How does a binder grip a surface made mostly of loops? At this site on a cupin 2 conserved barrel domain protein from Clostridium, backbone groups and polar side chains that could stay in water lie among charges of both signs and a few hydrophobic residues. The binder, a nanobody, has to meet that mixture in both shape and chemistry.

Target sequence: MQLVRISDHQVYSDDRFVKKDMINEEKALMFMLNLKPGQEIPPHTHGERGLIIYVVSGSGTLSVSNKTEKIAVGDAIYCSGNELFSMKNTSEGNLSCFASLTK

Starting nanobody: QVQLQESGGGLVQPGGSLRLSCAASGDIRRFYNMGWYRQSPGKQRELVATINKDGTTGHVYSVKGRFTISRENAKNAWYLQMNSLKPEDTGVYYCHALDEDYYESWGQGTQVTVSS

Computed backbone of the complex, before any changes:
Amino acid sequence: MQLVRISDHQVYSDDRFVKKDMINEEKALMFMLNLKPGQEIPPHTHGERGLIIYVVSGSGTLSVSNKTEKIAVGDAIYCSGNELFSMKNTSEGNLSCFASLTK
Amino acid sequence: QVQLQESGGGLVQPGGSLRLSCAASGDIRRFYNMGWYRQSPGKQRELVATINKDGTTGHVYSVKGRFTISRENAKNAWYLQMNSLKPEDTGVYYCHALDEDYYESWGQGTQVTVSS
């Protein structure tokens, strides 16, 4: 069993968004995506892994292929590995998301 | 530091083809995604295509079906085959790479001009 506390991994930087690794297993990668206002994760795909996002705090915008969605605390999103994913903190507060890449 | 160098840009007529190459100075298997961006006159730099380390590709809608991204790990290189070129494809094309921590690497750019 590996236990992580999400509150220990909500870390931000002025230079860029922070990807904070928590658990790194073959079948599941678990990490935090922490974005100050205006910070952005560039578009990319995830290959054979699916992406799960859960918004822990804050709000922002995410894009999957041609769809753009506003996201906020309590939202959960699934993105298949062949879909083009990006995310931006379009709010005035900090955004923190739990993320997992599974296969 | 891995350095990225573009080649293959130039002037081409509408309907023509070009093949862009990105040569990396190091092992590209360290990258999570490798790709191409472009910047058209008066516009922001935008993603064109990307390939994941496991071979999965992504293309923006405006180039889907016309452009194909590919890679050669053994040559530390990736490519953009551009077919059926249109004047709106004119711009500076940059190779781009993203590691597993989402740190970005950029080339210096190569000009593509589609004009009759």

Every structure and binding outcome here is a computational prediction, not a measurement. Numbering runs sequentially along each chain rather than following an antibody scheme. All substitutions are in the nanobody, and each trial is compared with the template, the best design up to that point.

## Trial 1: Y103W

Does the Y103W variant, altered in CDR3, hold on to the target more tightly?

Result: Seemingly not; its predicted grip stays similar. Tyrosine and tryptophan both rest against target R16. Either flat ring can lie along an arginine, which may explain the tie. The template is unchanged.

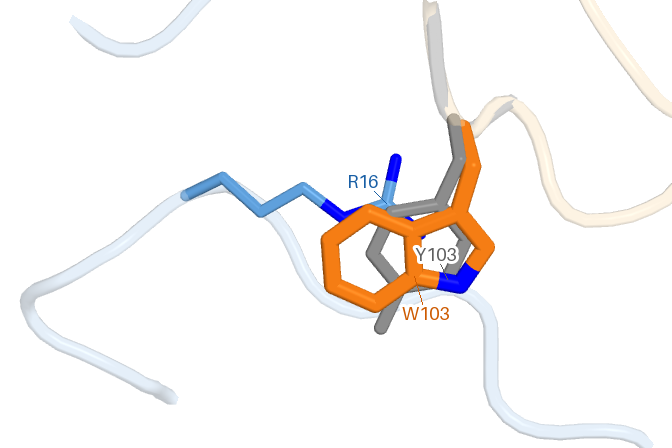
Y103W beside target R16, with the old side chain gray, the new one orange and target residues blue. Dashes in these pictures mark polar contacts in a single prediction; the description keeps to bonds found in a majority of the models.

## Trial 2: N52K

Would N52K, in CDR2, help or hurt the interaction?

Result: Hurt, and badly, by prediction. N52 hydrogen-bonds to the backbone of target T45 and fits against T45, H46 and G47. With lysine, no reliable complex emerges. A long, charged side chain probably cannot replace a short amide so close to this loop.

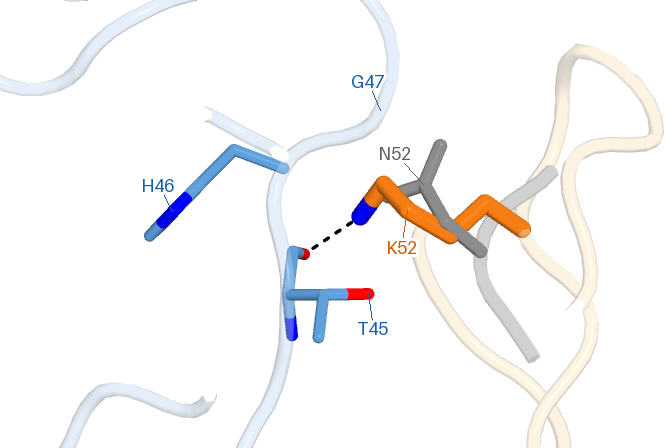
N52K with target T45, H46 and G47.

## Trial 3: Y102D

Does Y102D, in CDR3, raise binding?

Result: It doesn't; predicted binding falls sharply. Y102 lies among target F17, K19, L33, I41 and H44, hydrogen-bonding to H44 and, through its own backbone, to R16. The aspartate variant cannot be placed with confidence. Burying a charge in this largely hydrophobic pocket is likely to be costly.

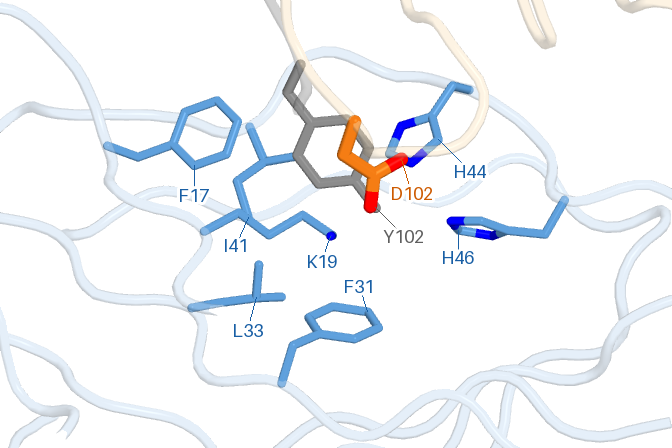
Y102D with target residues including F17, K19, L33, I41 and H44.

## Trial 4: Y102Q

Does the Y102Q variant grip the target more firmly?

Result: Seemingly not; its predicted grip loosens greatly. Again, no dependable binding arrangement appears. Glutamine is neutral, so charge alone cannot explain both losses. The pocket that holds Y102 seems to need a nonpolar surface.

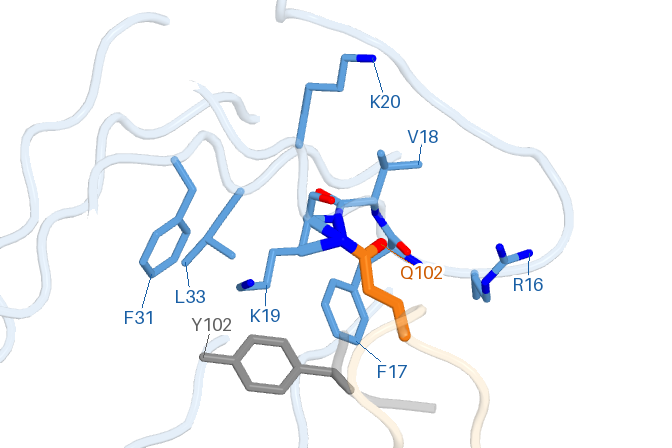
Y102Q with target residues including R16, F17, K19 and L33.

## Trial 5: Y102L and Y103W

Would Y102L and Y103W together help or hurt?

Result: Help, according to the prediction, and both enter the template. L102 keeps the backbone hydrogen bond to target R16 and still touches F17 and H44, but gives up K19, L33, I41 and the hydrogen bond to H44. W103 lies against R16 as tyrosine did.

Since Y103W alone made little difference, leucine probably supplies the gain. The shrinking set of contacts does not explain it, though leucine may be easier to seat.

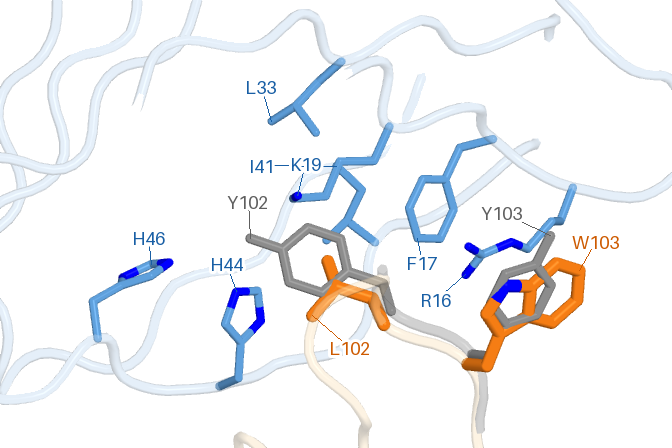
Y102L and Y103W with target residues including R16, F17 and H44.

## Trial 6: T57Y and L98I

Do T57Y in CDR2 and L98I in CDR3 raise binding?

Result: They don't; they lower predicted binding, and neither is kept. T57 grazes target T45 and N82, and tyrosine grazes only N82. I98 touches P42 and H44 as leucine did. Elsewhere, nanobody N52 trades its bond to the T45 backbone for one to the side chain and leaves H46, while framework L47 leaves target P43. The interface seems to shift, but either substitution could be responsible.

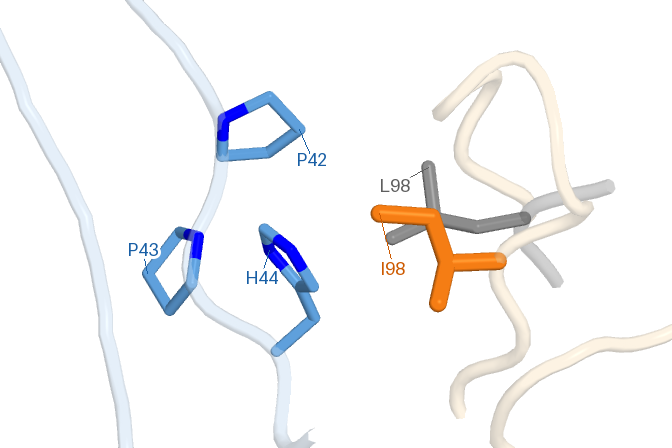
L98I with target P42, P43 and H44.

## Trial 7: D54S

Does the D54S variant, altered in CDR2, hold on more tightly?

Result: Seemingly not; its modelled grip is about the same. D54 touches target G47 and hydrogen-bonds to the backbone of E48, but sits near that residue's negative charge. Serine removes both the repulsion and the bond, and nanobody T56 loses contact with G47. These effects may cancel. The template keeps D54.

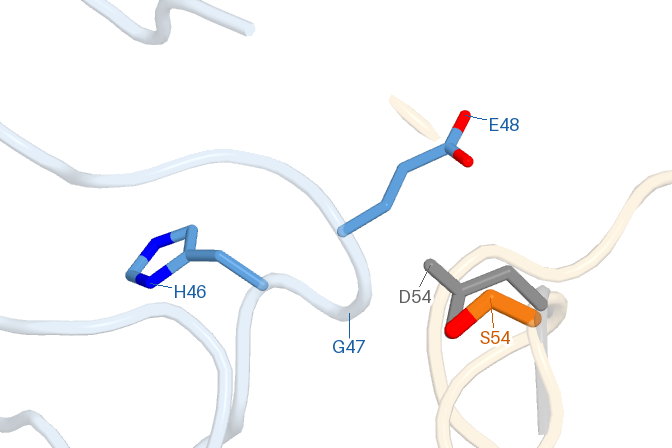
D54S with target H46, G47 and E48.

## Trial 8: L98G

Would L98G help or hurt the interaction?

Result: Hurt, by a wide predicted margin. L98 sits against target P42 and H44, and with glycine the model finds no convincing complex. Removing the side chain probably leaves a gap beside those rings and may loosen CDR3.

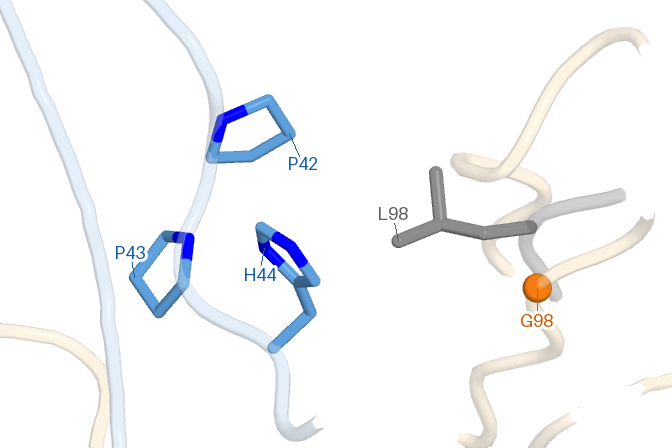
L98G with target P42, P43 and H44.

## Trial 9: G58P

Does G58P, in CDR2, raise binding?

Result: It does, in the prediction, and P58 joins the template. Glycine only brushes target T45 and L84, whereas proline settles against both. Its ring offers a compact nonpolar surface and restricts the backbone. Those features apparently outweigh the contacts lost between nanobody N52 and target H46, and between nanobody T56 and target G47.

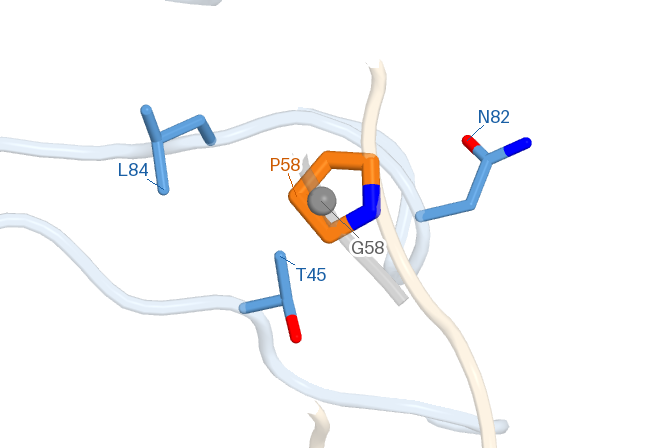
G58P with target T45, N82 and L84.

## Trial 10: L102Y and W103V

Does a variant with L102Y and W103V hold the target more tightly?

Result: Seemingly not; its predicted grip is far looser. Y102 regains target K19, L33 and I41 and hydrogen-bonds to H44 and H46, while V103 scarcely reaches R16. Losing the ring against R16 is a plausible cost, but this trial cannot divide the loss between the substitutions. Neither is kept.

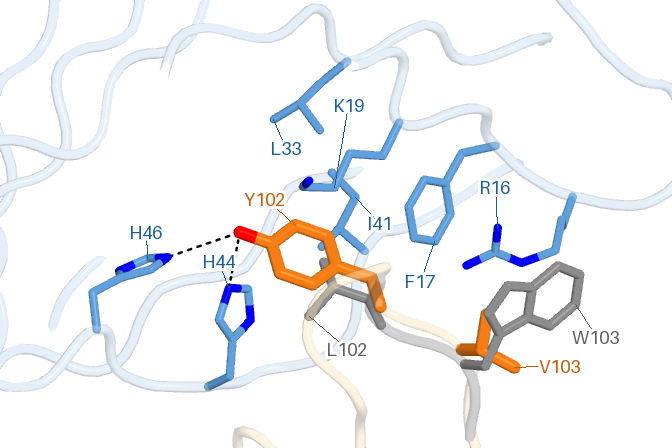
L102Y and W103V with target residues including R16, F17, H44 and H46.

## Trial 11: P58R

Would P58R help or hurt?

Result: Hurt, the prediction says, so proline stays. Arginine still touches target T45 and L84, and nanobody Y32 gains a hydrogen bond to the backbone of target H46. The contacts therefore do not explain the decline. Proline's advantage over both glycine and arginine may lie in its rigidity.

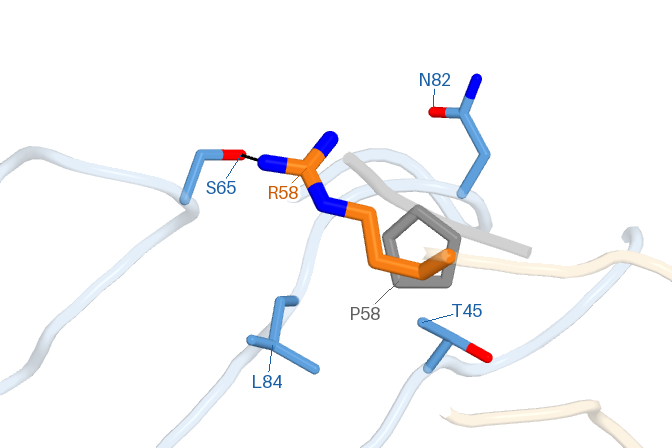
P58R with target T45, S65, N82 and L84.

## Trial 12: D101N

Does D101N, in CDR3, raise binding?

Result: It doesn't; computed binding drops steeply. D101 forms a salt bridge with target K19 and a backbone hydrogen bond to R16, despite the like charge of D21 nearby. Asparagine loses both and only skims F17 and K19.

Nanobody E100 and L102 pick up contacts with K19, but L102 loses its backbone bond to R16. Nanobody N33 also loses its bond to the side chain of target T45, and D54 leaves target G47. The salt bridge appears to hold CDR3 in position, which would be worth more than relief from D21.

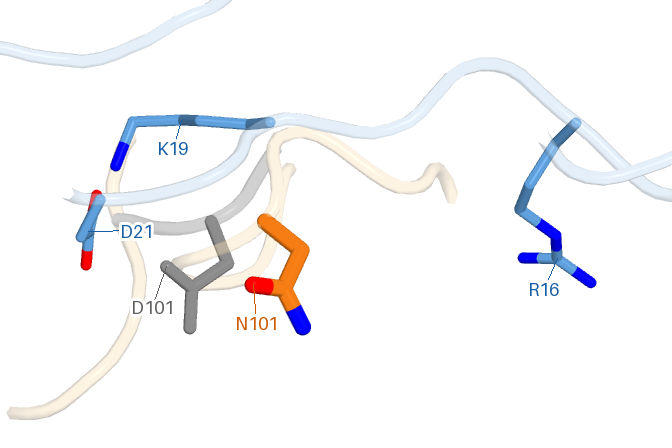
D101N with target R16, K19 and D21.

## Trial 13: T56N

Does the T56N variant, altered in CDR2, grip more tightly?

Result: Seemingly yes; predicted binding improves, and N56 enters the template. In the outgoing template, T56 makes only glancing contact with target T45 and G47. Asparagine hydrogen-bonds to T45 and lies against N82, although nanobody N33 gives up its bond to the T45 side chain. The amide's slightly longer reach probably suits this polar patch.

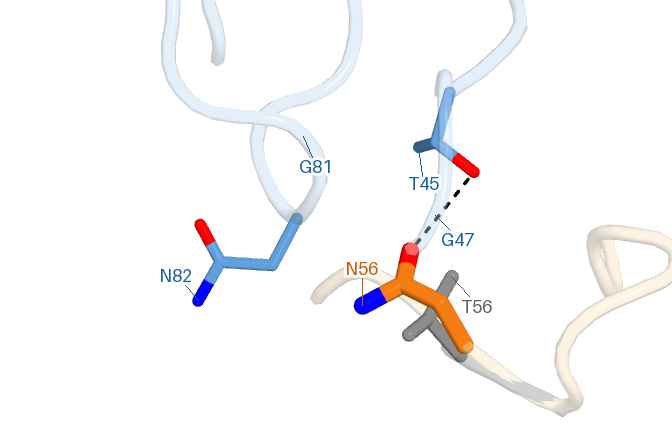
T56N with target T45, G47, G81 and N82.

## Trial 14: D54S

Would D54S help or hurt now that N56 and P58 are present?

Result: Neither, really, as modelled. D54 touches target G47 and E48 and bonds to the E48 backbone, while serine hardly meets either residue. The repulsion disappears, and nanobody Y32 gains a bond to the backbone of target H46. Gains and losses again seem to balance, and D54 stays.

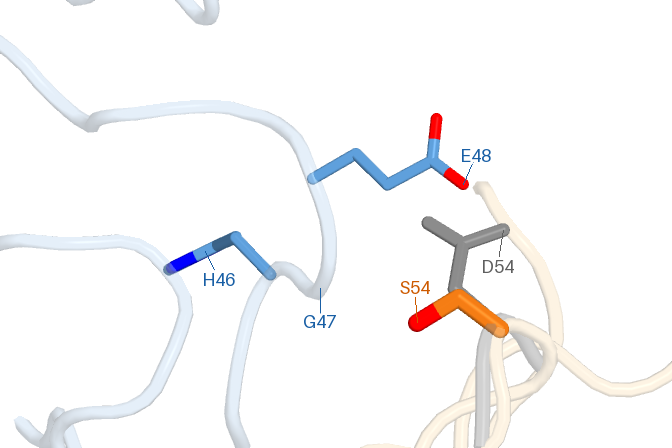
D54S in the updated template, with target H46, G47 and E48.

## Trial 15: L102Y

Does L102Y on its own raise binding?

Result: It doesn't; it lowers predicted binding, so leucine stays. Tyrosine adds contacts with target K19, L33 and I41 and a hydrogen bond to H44, and nanobody E100 gains a backbone bond to K19. A richer network is thus no guarantee, perhaps because the larger ring strains the fit. The loss is milder than in trial 10, suggesting that W103V contributed there, though the templates differ.

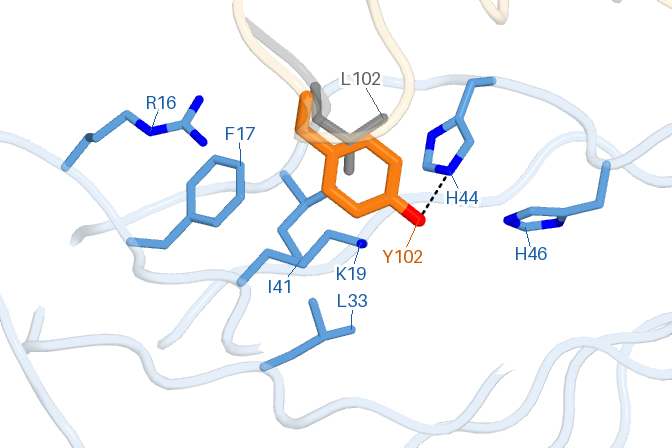
L102Y with target residues including F17, K19, L33, I41 and H44.

## Trial 16: L98Y

Does the L98Y variant hold on more tightly?

Result: Seemingly not; its predicted grip weakens drastically. With tyrosine in place of the leucine beside target P42 and H44, no trustworthy complex is found. Glycine also fared poorly here, so the space probably suits a medium-sized hydrophobic side chain.

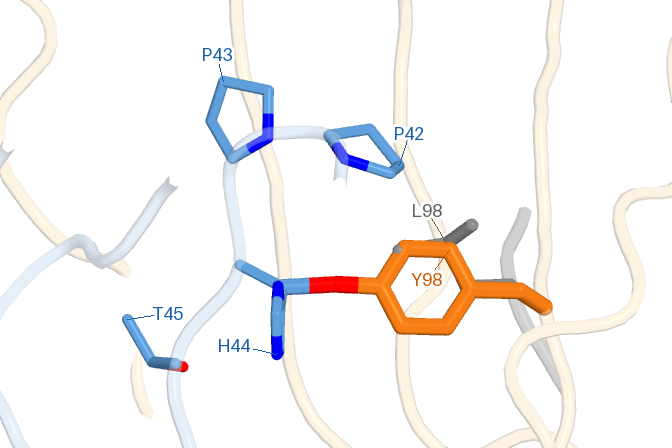
L98Y with target P42, P43, H44 and T45.

## Trial 17: L98F and L102K

Would L98F and L102K together help or hurt?

Result: Hurt, with a large predicted loss, and neither is kept. F98 still meets target P42 and H44. K102 keeps F17 but loses H44 and the backbone bond to R16, and it lies against the likewise positive K19. Nanobody H96 gains contact with target P42, while N52 and D54 leave target G47 and D54 loses its bond to E48. Bulk at 98 and charge at 102 are both plausible causes, and neither is isolated.

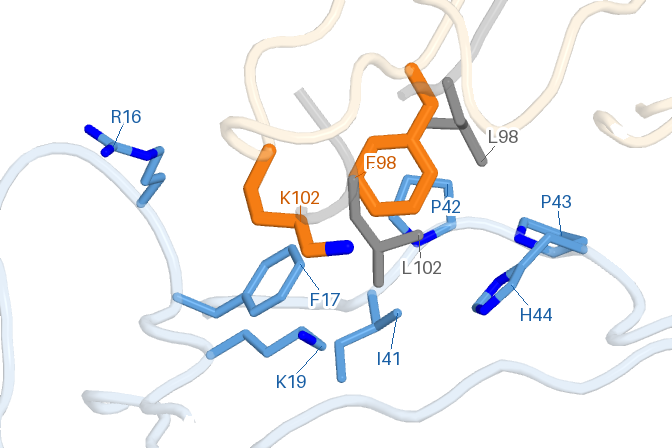
L98F and L102K with target residues including F17, K19, P42 and H44.

## What does this target want from a binder?

The best design is the template from trial 13, carrying T56N, G58P, Y102L and Y103W. It is predicted to bind far better than the starting nanobody, with a confidently modelled interface.

Final nanobody: QVQLQESGGGLVQPGGSLRLSCAASGDIRRFYNMGWYRQSPGKQRELVATINKDGNTPHVYSVKGRFTISRENAKNAWYLQMNSLKPEDTGVYYCHALDEDLWESWGQGTQVTVSS

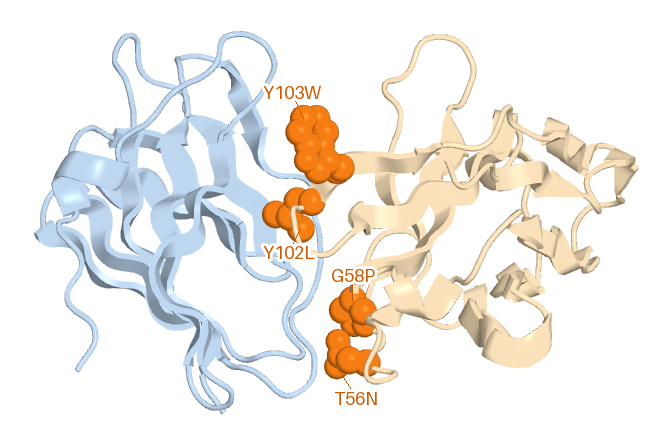
The final complex, with the target pale blue, the nanobody pale orange and the side chains that differ from the start as orange spheres.

In CDR3, the predictions favor leucine at 98 against target P42 and H44, a negative charge at 101 for target K19, and leucine at 102 against target F17 and H44. At 103, tyrosine and tryptophan serve about equally beside target R16.

In CDR2, they favor asparagines at 52 and 56 for hydrogen bonds to target T45, and proline at 58 against target T45 and L84. Position 54 accepts aspartate or serine. Nanobody Y32 and N33 also line the target's H44 to H46 stretch, but no trial varies them.

The predictions argue against lysine at 52, arginine at 58, glycine or tyrosine at 98, neutralizing 101, and strongly polar side chains at 102. Overall they favor compact side chains that fit closely, even where a larger one would touch more of the target.